# Editing a minibinder against a clostridial DUF1667 protein

An arginine on a target loop, paired with two acidic side chains of the starting minibinder, distinguished this site on the DUF1667 domain-containing protein from Clostridia. Nearby lay a hydrophobic stretch and a strand bearing threonine and serines.

Target sequence: MTEVKELTCISCPLGCGLTVTLEGKEVVKVEGNTCPKGKAYGEKEVTDPTRIVTSSVRVKGGILPVVSVKTASDIPKGKIAECSRALKAVELQAPVQIGEVVLKNVCNTGVDMIATRNVRAKTS

Starting binder: SNSLSDEEEVKLYKRMSKVSKEVVKEFKDVDLELYGIEADALGMNVMDLSEEEQDKLIQEATGKKKSLLELSDEELKKVLRRYIKRMIQ

Backbone model:
């Protein structure tokens, strides 16, 4: 069974439009890439989609009311919603340091959620 | 980029958050929560992109060589729309 999928490459800032042709579960070709990594992205996206998940969590007593967080590495795309829901229960106390582990082994992915920004405490 | 003062960072975050709330409303046909996208995270996540990534996203979305601080609200909306579309595919 031949399938054709249309994607936007996210491996580079250009965002090339890709056309990926599959026969069954095998990728037969990737077209439209002008990025050095666009072909590899197209092949992986249709067979094993993964993402860095980015979001925020609440911060008590900080100069910002939230801090950005991300997964330390890719997790399965199908785990994103569960991961996002897990983060809603989290509240950190300022100060927050970049790289601080916010949730360990989020949603059994083997991947930690980490803070991506410092958030300093409010004075007084 | 983290070259901003605390005051500039707070102002940019607040502005991005306001614009993000408007842009997220435009995507009612898509369950953005399945992609980890929500208004108060979206702007900060764009702010966390490297300077090179921000520049290319801005250029692609607006055709301009400006920083996030230099964009109008309408230009920021274009940047956020482009970012969301990349995430939800």
């Amino acid at each position: 069974m031949t399938e054709v999928k249309e994607l936007t490459c996210i491996s580079c800032p250009l965002g090339c439009g890709l056309t990926v042709t599959l026969e069954g579960k095998e990728v037969v070709k990737v077209e439209g890439n002008t990025c050095p990594k666009g072909k590899a992205y197209g092949e992986k996206e249709v067979t094993d989609p993964t993402r860095i998940v980015t979001s925020s969590v609440r911060v008590k007593g900080g100069i910002l009311p939230v801090v950005s967080v991300k997964t330390a590495s890719d997790i399965p795309k199908g785990k994103i919603a569960e991961c996002s829901r897990a983060l809603k229960a989290v509240e950190l106390q300022a100060p927050v340091q970049i790289g601080e582990v916010v949730l360990k082994n989020v949603c059994n992915t083997g991947v930690d959620m980490i803070a991506t920004r410092n958030v300093r405490a409010k004075t007084s | 980029s983290n070259s901003l003062s605390d005051e500039e960072e707070v102002k940019l975050y607040k502005r991005m958050s306001k614009v993000s709330k408007e842009v997220v409303k435009e995507f009612k046909d898509v369950d953005l929560e399945l992609y980890g996208i929500e208004a108060d995270a979206l702007g900060m996540n764009v702010m966390d992109l490297s300077e090179e990534e921000q520049d290319k996203l801005i250029q692609e979305a607006t055709g301009k060589k400006k920083s996030l601080l230099e964009l109008s609200d309408e230009e920021l909306k274009k940047v956020l729309r482009r970012y969301i579309k990349r995430m939800i595919q």

All structures and outcomes here were computed with a structural model and, though plausible, have not been verified by measurement. Each mutant was made from and compared with the baseline, the best design up to that point.

## The hydrophobic stretch and the binder's loop

The first mutant carried leucine in place of both Tyr13 and Tyr35, and tyrosine in place of Met44; the modelled interaction got weaker. In the baseline, Tyr13 of helix 1 lay against target Leu64, Pro65 and Val66, Met44 of helix 2 covered target Val66, Val67 and Ser68, and loop residue Tyr35 grazed target Ile80. The mutant could not be placed reliably. A disturbed hydrophobic fit was plausible, but no single edit could be blamed.

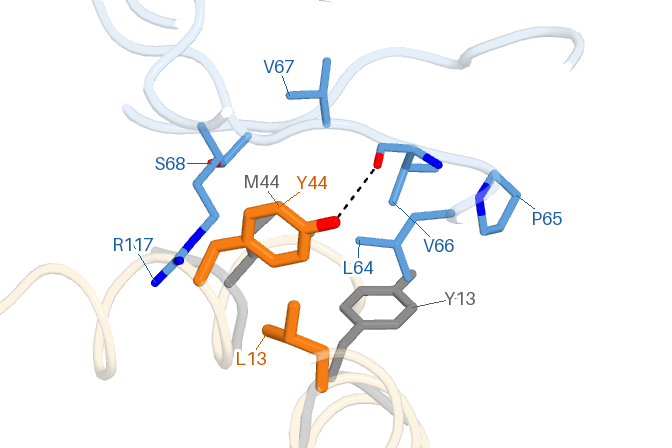
Tyrosine in place of Met44 and leucine in place of Tyr13, with old side chains gray, new ones orange, and target Leu64 to Ser68 and Arg117 blue. In every panel, a dashed line is a polar contact in that particular model; a bond that most other predictions lack is treated as absent in the text.

Valine in place of Leu34 left the modelled interaction essentially unchanged and was not kept. Both side chains at this loop position only brushed target Ile80 and Ala81, so leucine's extra carbon probably contributed little.

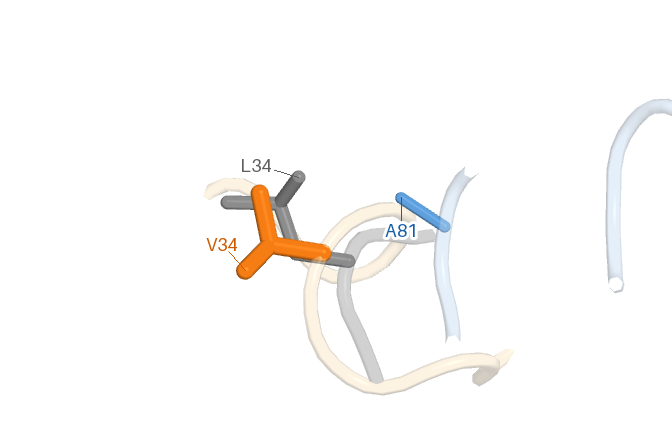
Valine in place of Leu34, beside target Ala81.

Valine in place of Leu34, glutamate in place of Asp73 and lysine in place of Ile88 together strengthened the modelled interaction, giving a new baseline. Val34 grazed target Ile80, neither helix 4 position had a lasting contact before or after, and binder Gln89 lost a hydrogen bond to the backbone of target Thr8. These contacts did not explain the gain, although valine alone had been neutral, implicating the helix 4 edits or the combination.

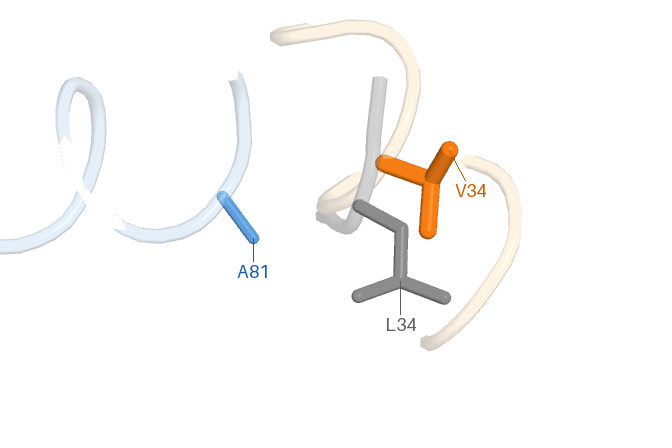
Valine in place of Leu34 in the triple mutant, with target Ala81.

## The hydroxyl-bearing strand

With asparagine in place of both Glu38 and Ala41, and isoleucine in place of Asn45, the modelled interaction weakened. In the binder's loop, position 38 lost its hydrogen bond to target Ser56, while position 41 exchanged packing against target Ser55 for a hydrogen bond to it and contact with Ser56. On helix 2, Ile45 settled against target Thr54 and Ser55. New polar contacts from binder Glu33 and Gly36 evidently did not compensate.

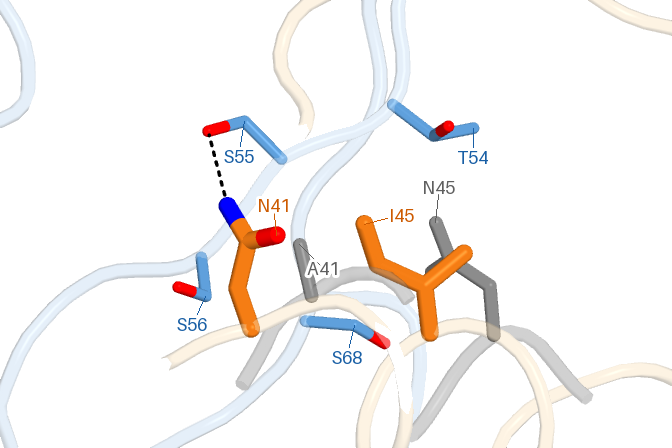
Isoleucine in place of Asn45 and asparagine in place of Ala41, with target Thr54, Ser55, Ser56 and Ser68.

Isoleucine in place of Asn45 also weakened the modelled interaction on its own. Asparagine had lightly touched target Thr54, Ser55 and Ser68; isoleucine pressed against Thr54, and binder Met44 lost contact with target Arg117. A branched hydrocarbon probably suited these hydroxyl groups less well than an amide did.

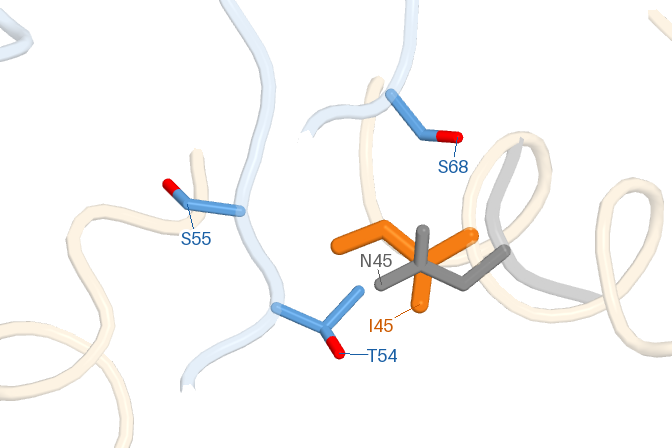
Isoleucine in place of Asn45, near target Thr54, Ser55 and Ser68.

## The arginine loop and the binder's C-terminus

Asparagine in place of Met44, together with methionine in place of Asp48, made the modelled interaction weaker. Asn44 hydrogen-bonded to target Ser56 but kept only Val66 among its former packing partners. One helical turn along, Asp48 had formed hydrogen bonds to target Ser68 and Thr116 and a salt bridge with Arg117, whereas Met48 merely rested against Ser68 and Arg117. Either edit could have been responsible.

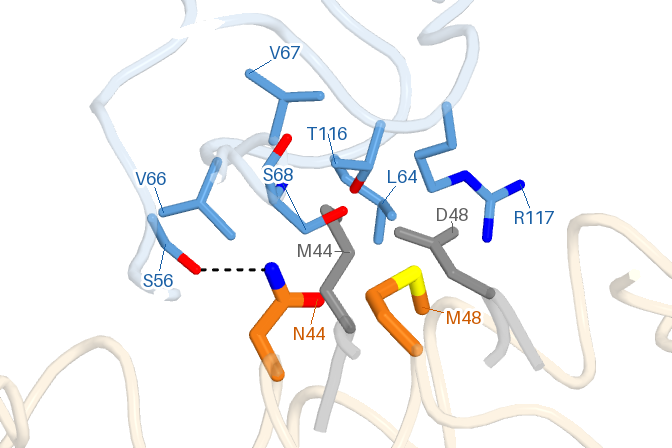
Asparagine in place of Met44 and methionine in place of Asp48, with target Ser56, Val66, Ser68, Thr116 and Arg117.

The modelled interaction got weaker with histidine in place of Asp48. The ring touched target Ser68 and Arg117 and retained the Ser68 hydrogen bond, but the Thr116 bond and the salt bridge disappeared. This mutant could not distinguish lost charge from added bulk.

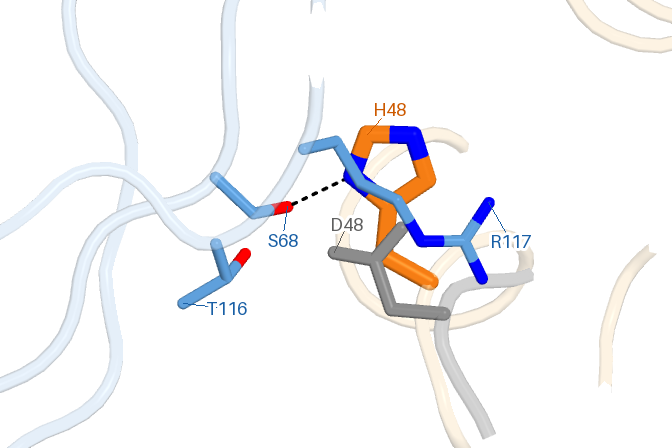
Histidine in place of Asp48, facing target Ser68, Thr116 and Arg117.

Methionine in place of Gln89 made no appreciable difference to the modelled interaction, and the baseline stood. The binder's terminal residue traded glancing contacts with target Thr8 and Arg51 for packing against Ile10. A hydrophobic contact may have counted for little at a potentially mobile chain end.

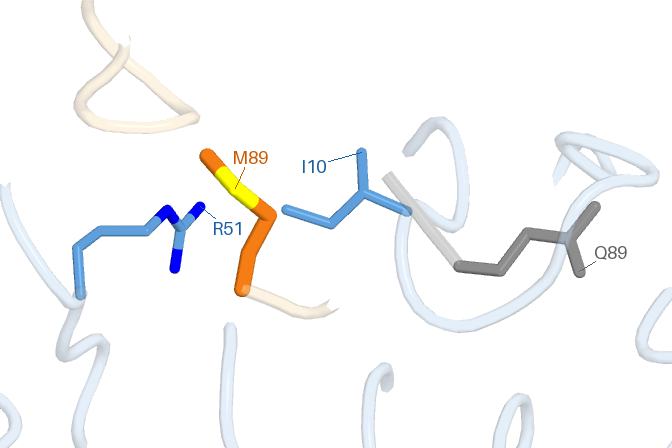
Methionine in place of Gln89, with target Ile10 and Arg51 and the old binder superimposed on the new pose.

Tyrosine in place of Glu9 weakened the modelled interaction. This helix 1 glutamate had formed salt bridges with target Arg117 and Arg120; tyrosine instead lay against Leu64 and Arg117. Binder Val10 gained contact with target Leu64, while binder Met44 lost its contact with Arg117. The added packing apparently could not replace charge pairing.

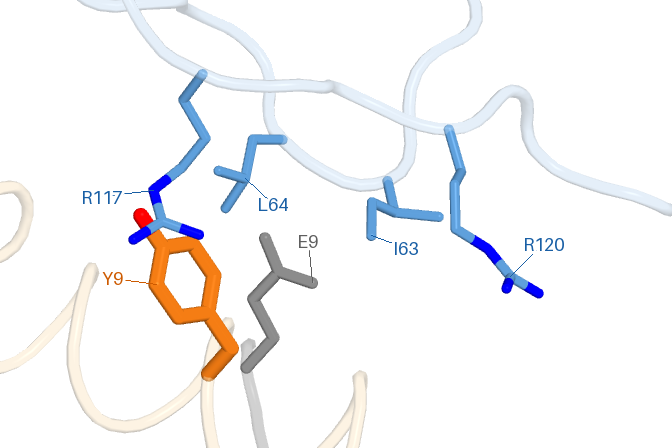
Tyrosine in place of Glu9, among target Ile63, Leu64, Arg117 and Arg120.

Glycine in place of Asp48 strengthened the modelled interaction and was carried forward. Glycine gave up aspartate's hydrogen bonds and salt bridge, only skimming target Ser68, Thr116 and Arg117. However, the backbone of binder Met47 now hydrogen-bonded to Arg117, and binder Asn45 packed against target Ser55. Removing the side chain may have let helix 2 sit closer, which suggested that bulk had hindered histidine and methionine.

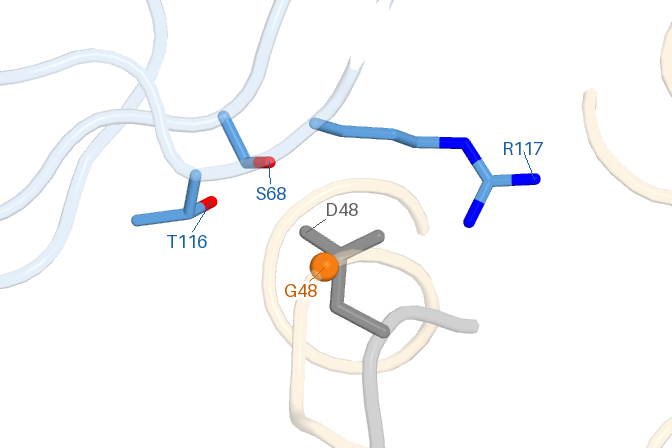
Glycine in place of Asp48, opposite target Ser68, Thr116 and Arg117.

With isoleucine in place of Gly48, the modelled interaction became much weaker. Glycine had sat just within reach of target Ser68, Thr116 and Arg117, whereas the mutant yielded no trustworthy arrangement of the complex. There was probably no room for a branched side chain.

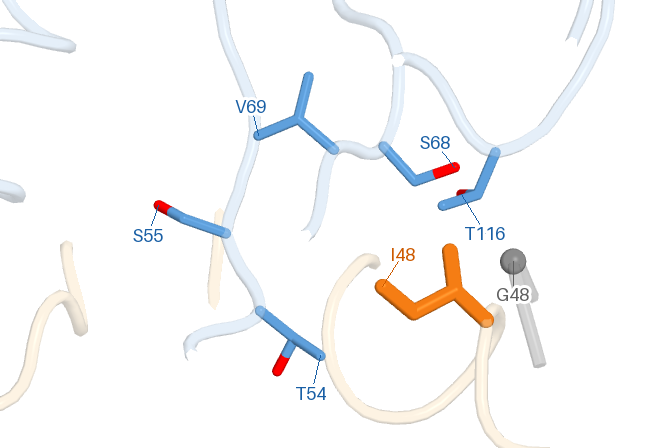
Isoleucine in place of Gly48, with target Thr54, Ser55, Ser68, Val69 and Thr116.

Arginine in place of Glu9, combined with histidine in place of Gly48, greatly weakened the modelled interaction. The binder's position was too uncertain to assign contacts. Arginine put a positive charge where glutamate had paired with target Arg117, and histidine restored bulk at position 48, so repulsion and crowding were both plausible.

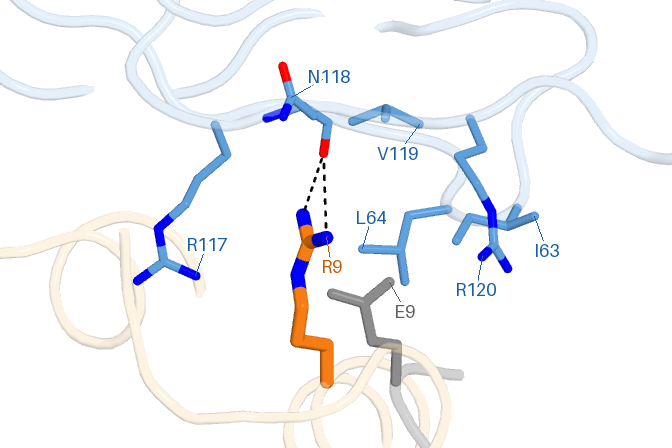
Arginine in place of Glu9, with target Ile63, Leu64 and Arg117 to Arg120.

## The rim and its neighbours in the core

Alanine in place of Met87 made the modelled interaction stronger and entered the baseline. Methionine on helix 4 had made no persistent target contact; alanine grazed target Arg51, and binder Glu33 gained a hydrogen bond to target Ser84. The benefit was perhaps indirect, through a small adjustment in how the binder sat.

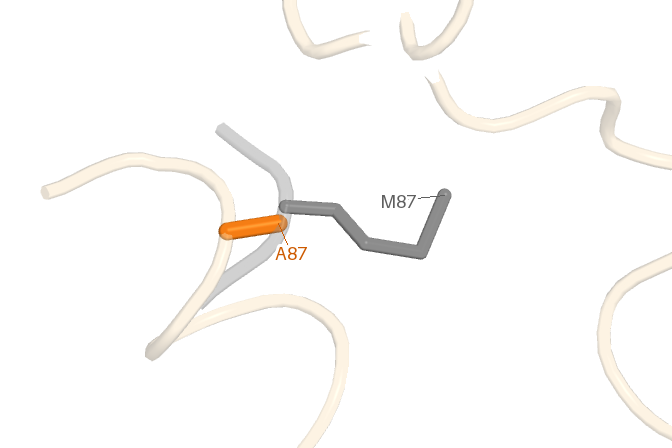
Alanine in place of Met87, with the old binder superimposed on the new pose and no target residue close enough to draw.

A mutant with leucine in place of Asn2, alanine in place of Asp6 and tyrosine in place of Ile37 had a much weaker modelled interaction. Ala6 on helix 1 still touched target Ile63 but lacked aspartate's salt bridge with Arg120. Loop position 2 lost faint contacts with target Arg117, Asn118 and Arg120, as did position 37 with target Thr54. The binder shifted, its Glu9 pairing with Arg120 while its Glu33 and Gly36 lost hydrogen bonds to target Ser84 and Thr54, respectively. The edits' contributions could not be separated.

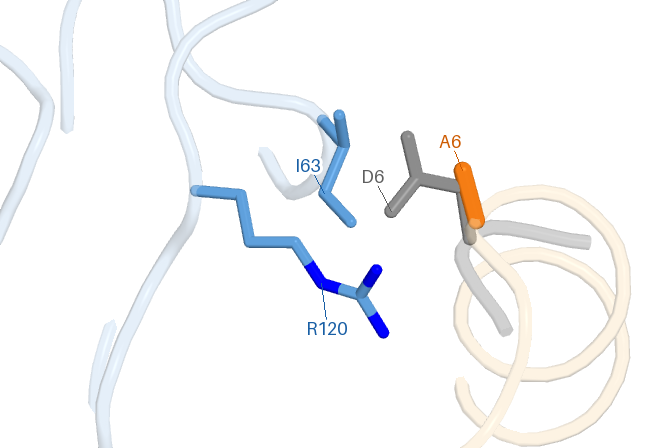
Alanine in place of Asp6, beside target Ile63 and Arg120.

Valine in place of both Asn2 and Ala41, with glycine in place of Met44, weakened the modelled interaction sharply. Met44 had covered target Leu64, Val66, Val67 and Ser68, a surface glycine scarcely reached. Val41 kept contact with target Ser56 but not Ser55, and Val2 had no stable partner. The binder moved, gaining contacts through its central loop but losing the bond from its Leu4 backbone to target Arg120. Lost methionine packing was a likely, though unisolated, cause.

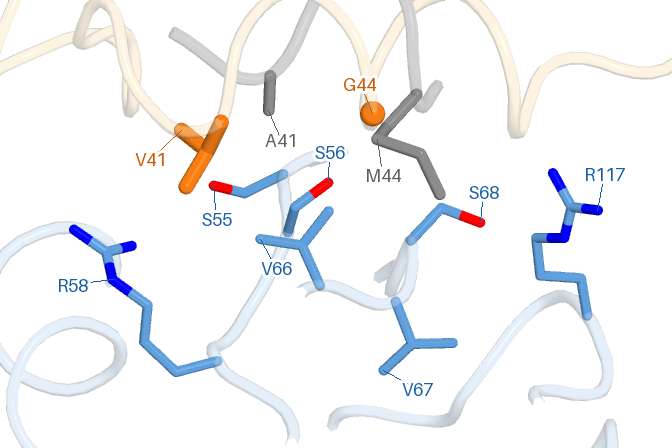
Glycine in place of Met44 and valine in place of Ala41, with target Ser55, Ser56 and Val66 to Ser68.

With glutamate in place of Lys14 and glycine in place of Ser20, the modelled interaction got stronger, and both edits were kept. Neither helix 1 position steadily touched the target before or after. The binder nevertheless shifted: its Glu9 packing moved from target Ile63 to Leu64, its Val10 met Ile63, its Glu33 left target Ala81 and paired with Lys88, and its Leu4 lost the bond to Arg120. The contacts did not reveal why these edits helped.

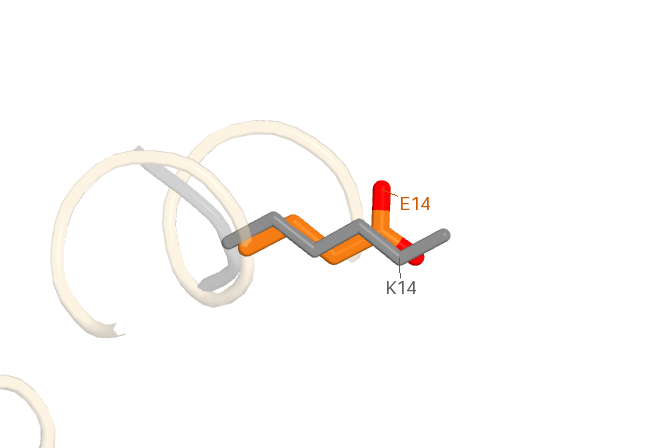
Glutamate in place of Lys14, with no target residue near enough to show.

Serine in place of Asp6 left the modelled interaction about level and was not adopted. A hydrogen bond to target Arg120 replaced the salt bridge, and packing against target Ile63 was lost. Binder Glu9 and Tyr35 gained packing against target Arg117 and Ile80, respectively, while binder Glu33 lost its salt bridge. A small polar side chain seemed sufficient here.

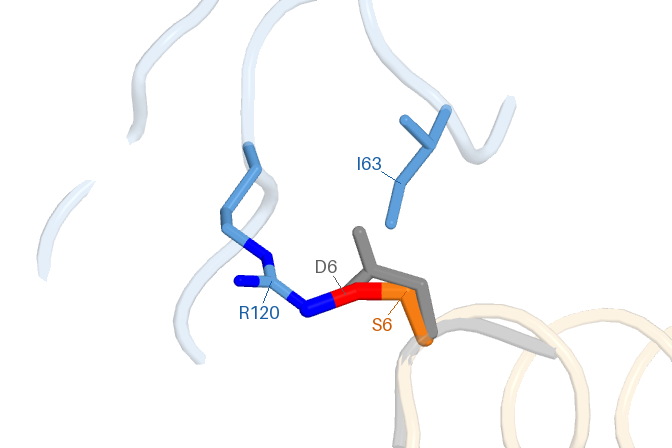
Serine in place of Asp6, beside target Ile63 and Arg120.

## The interface as a whole

The best design carried glutamate in place of Lys14 and Asp73, glycine in place of Ser20 and Asp48, valine in place of Leu34, alanine in place of Met87 and lysine in place of Ile88. Its modelled interaction was much stronger than the starting binder's, and its interface was predicted with confidence.

Final binder: SNSLSDEEEVKLYERMSKVGKEVVKEFKDVDLEVYGIEADALGMNVMGLSEEEQDKLIQEATGKKKSLLELSEEELKKVLRRYIKRAKQ

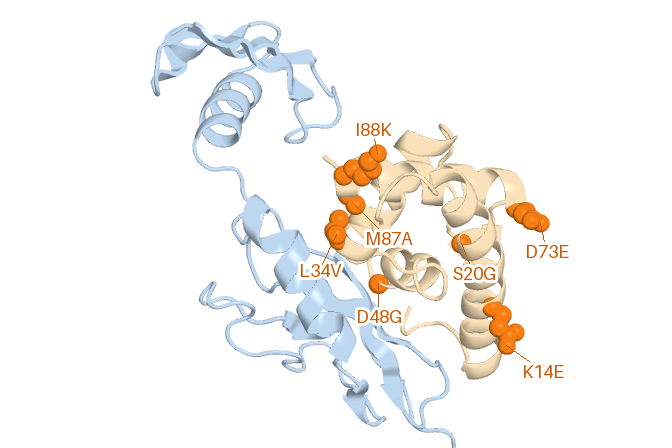
The whole final complex, with the target pale blue, the binder pale orange and side chains differing from the start as orange spheres.

The predictions favored a binder that covered the target's Leu64 to Ser68 stretch with an aromatic residue at position 13 and a flexible hydrophobic one at 44, although neither was edited alone. They favored an acid at 9 facing target Arg117, aspartate or serine at 6 facing target Arg120, and asparagine at 45 against target Ser55 and Ser56. Glycine fared best at 48, where the backbones of binder Gly48 and Met47 bonded to target Thr116 and Arg117. The binder's loop supplied further support, through a salt bridge from Glu33 to target Lys88 and backbone bonds from Val34 and Gly36 to target Ser84.

The predictions disfavored bulk at binder position 48, loss of the acid at 9 and a branched hydrophobic residue at 45, and every mutant that replaced Met44 had a weaker modelled interaction.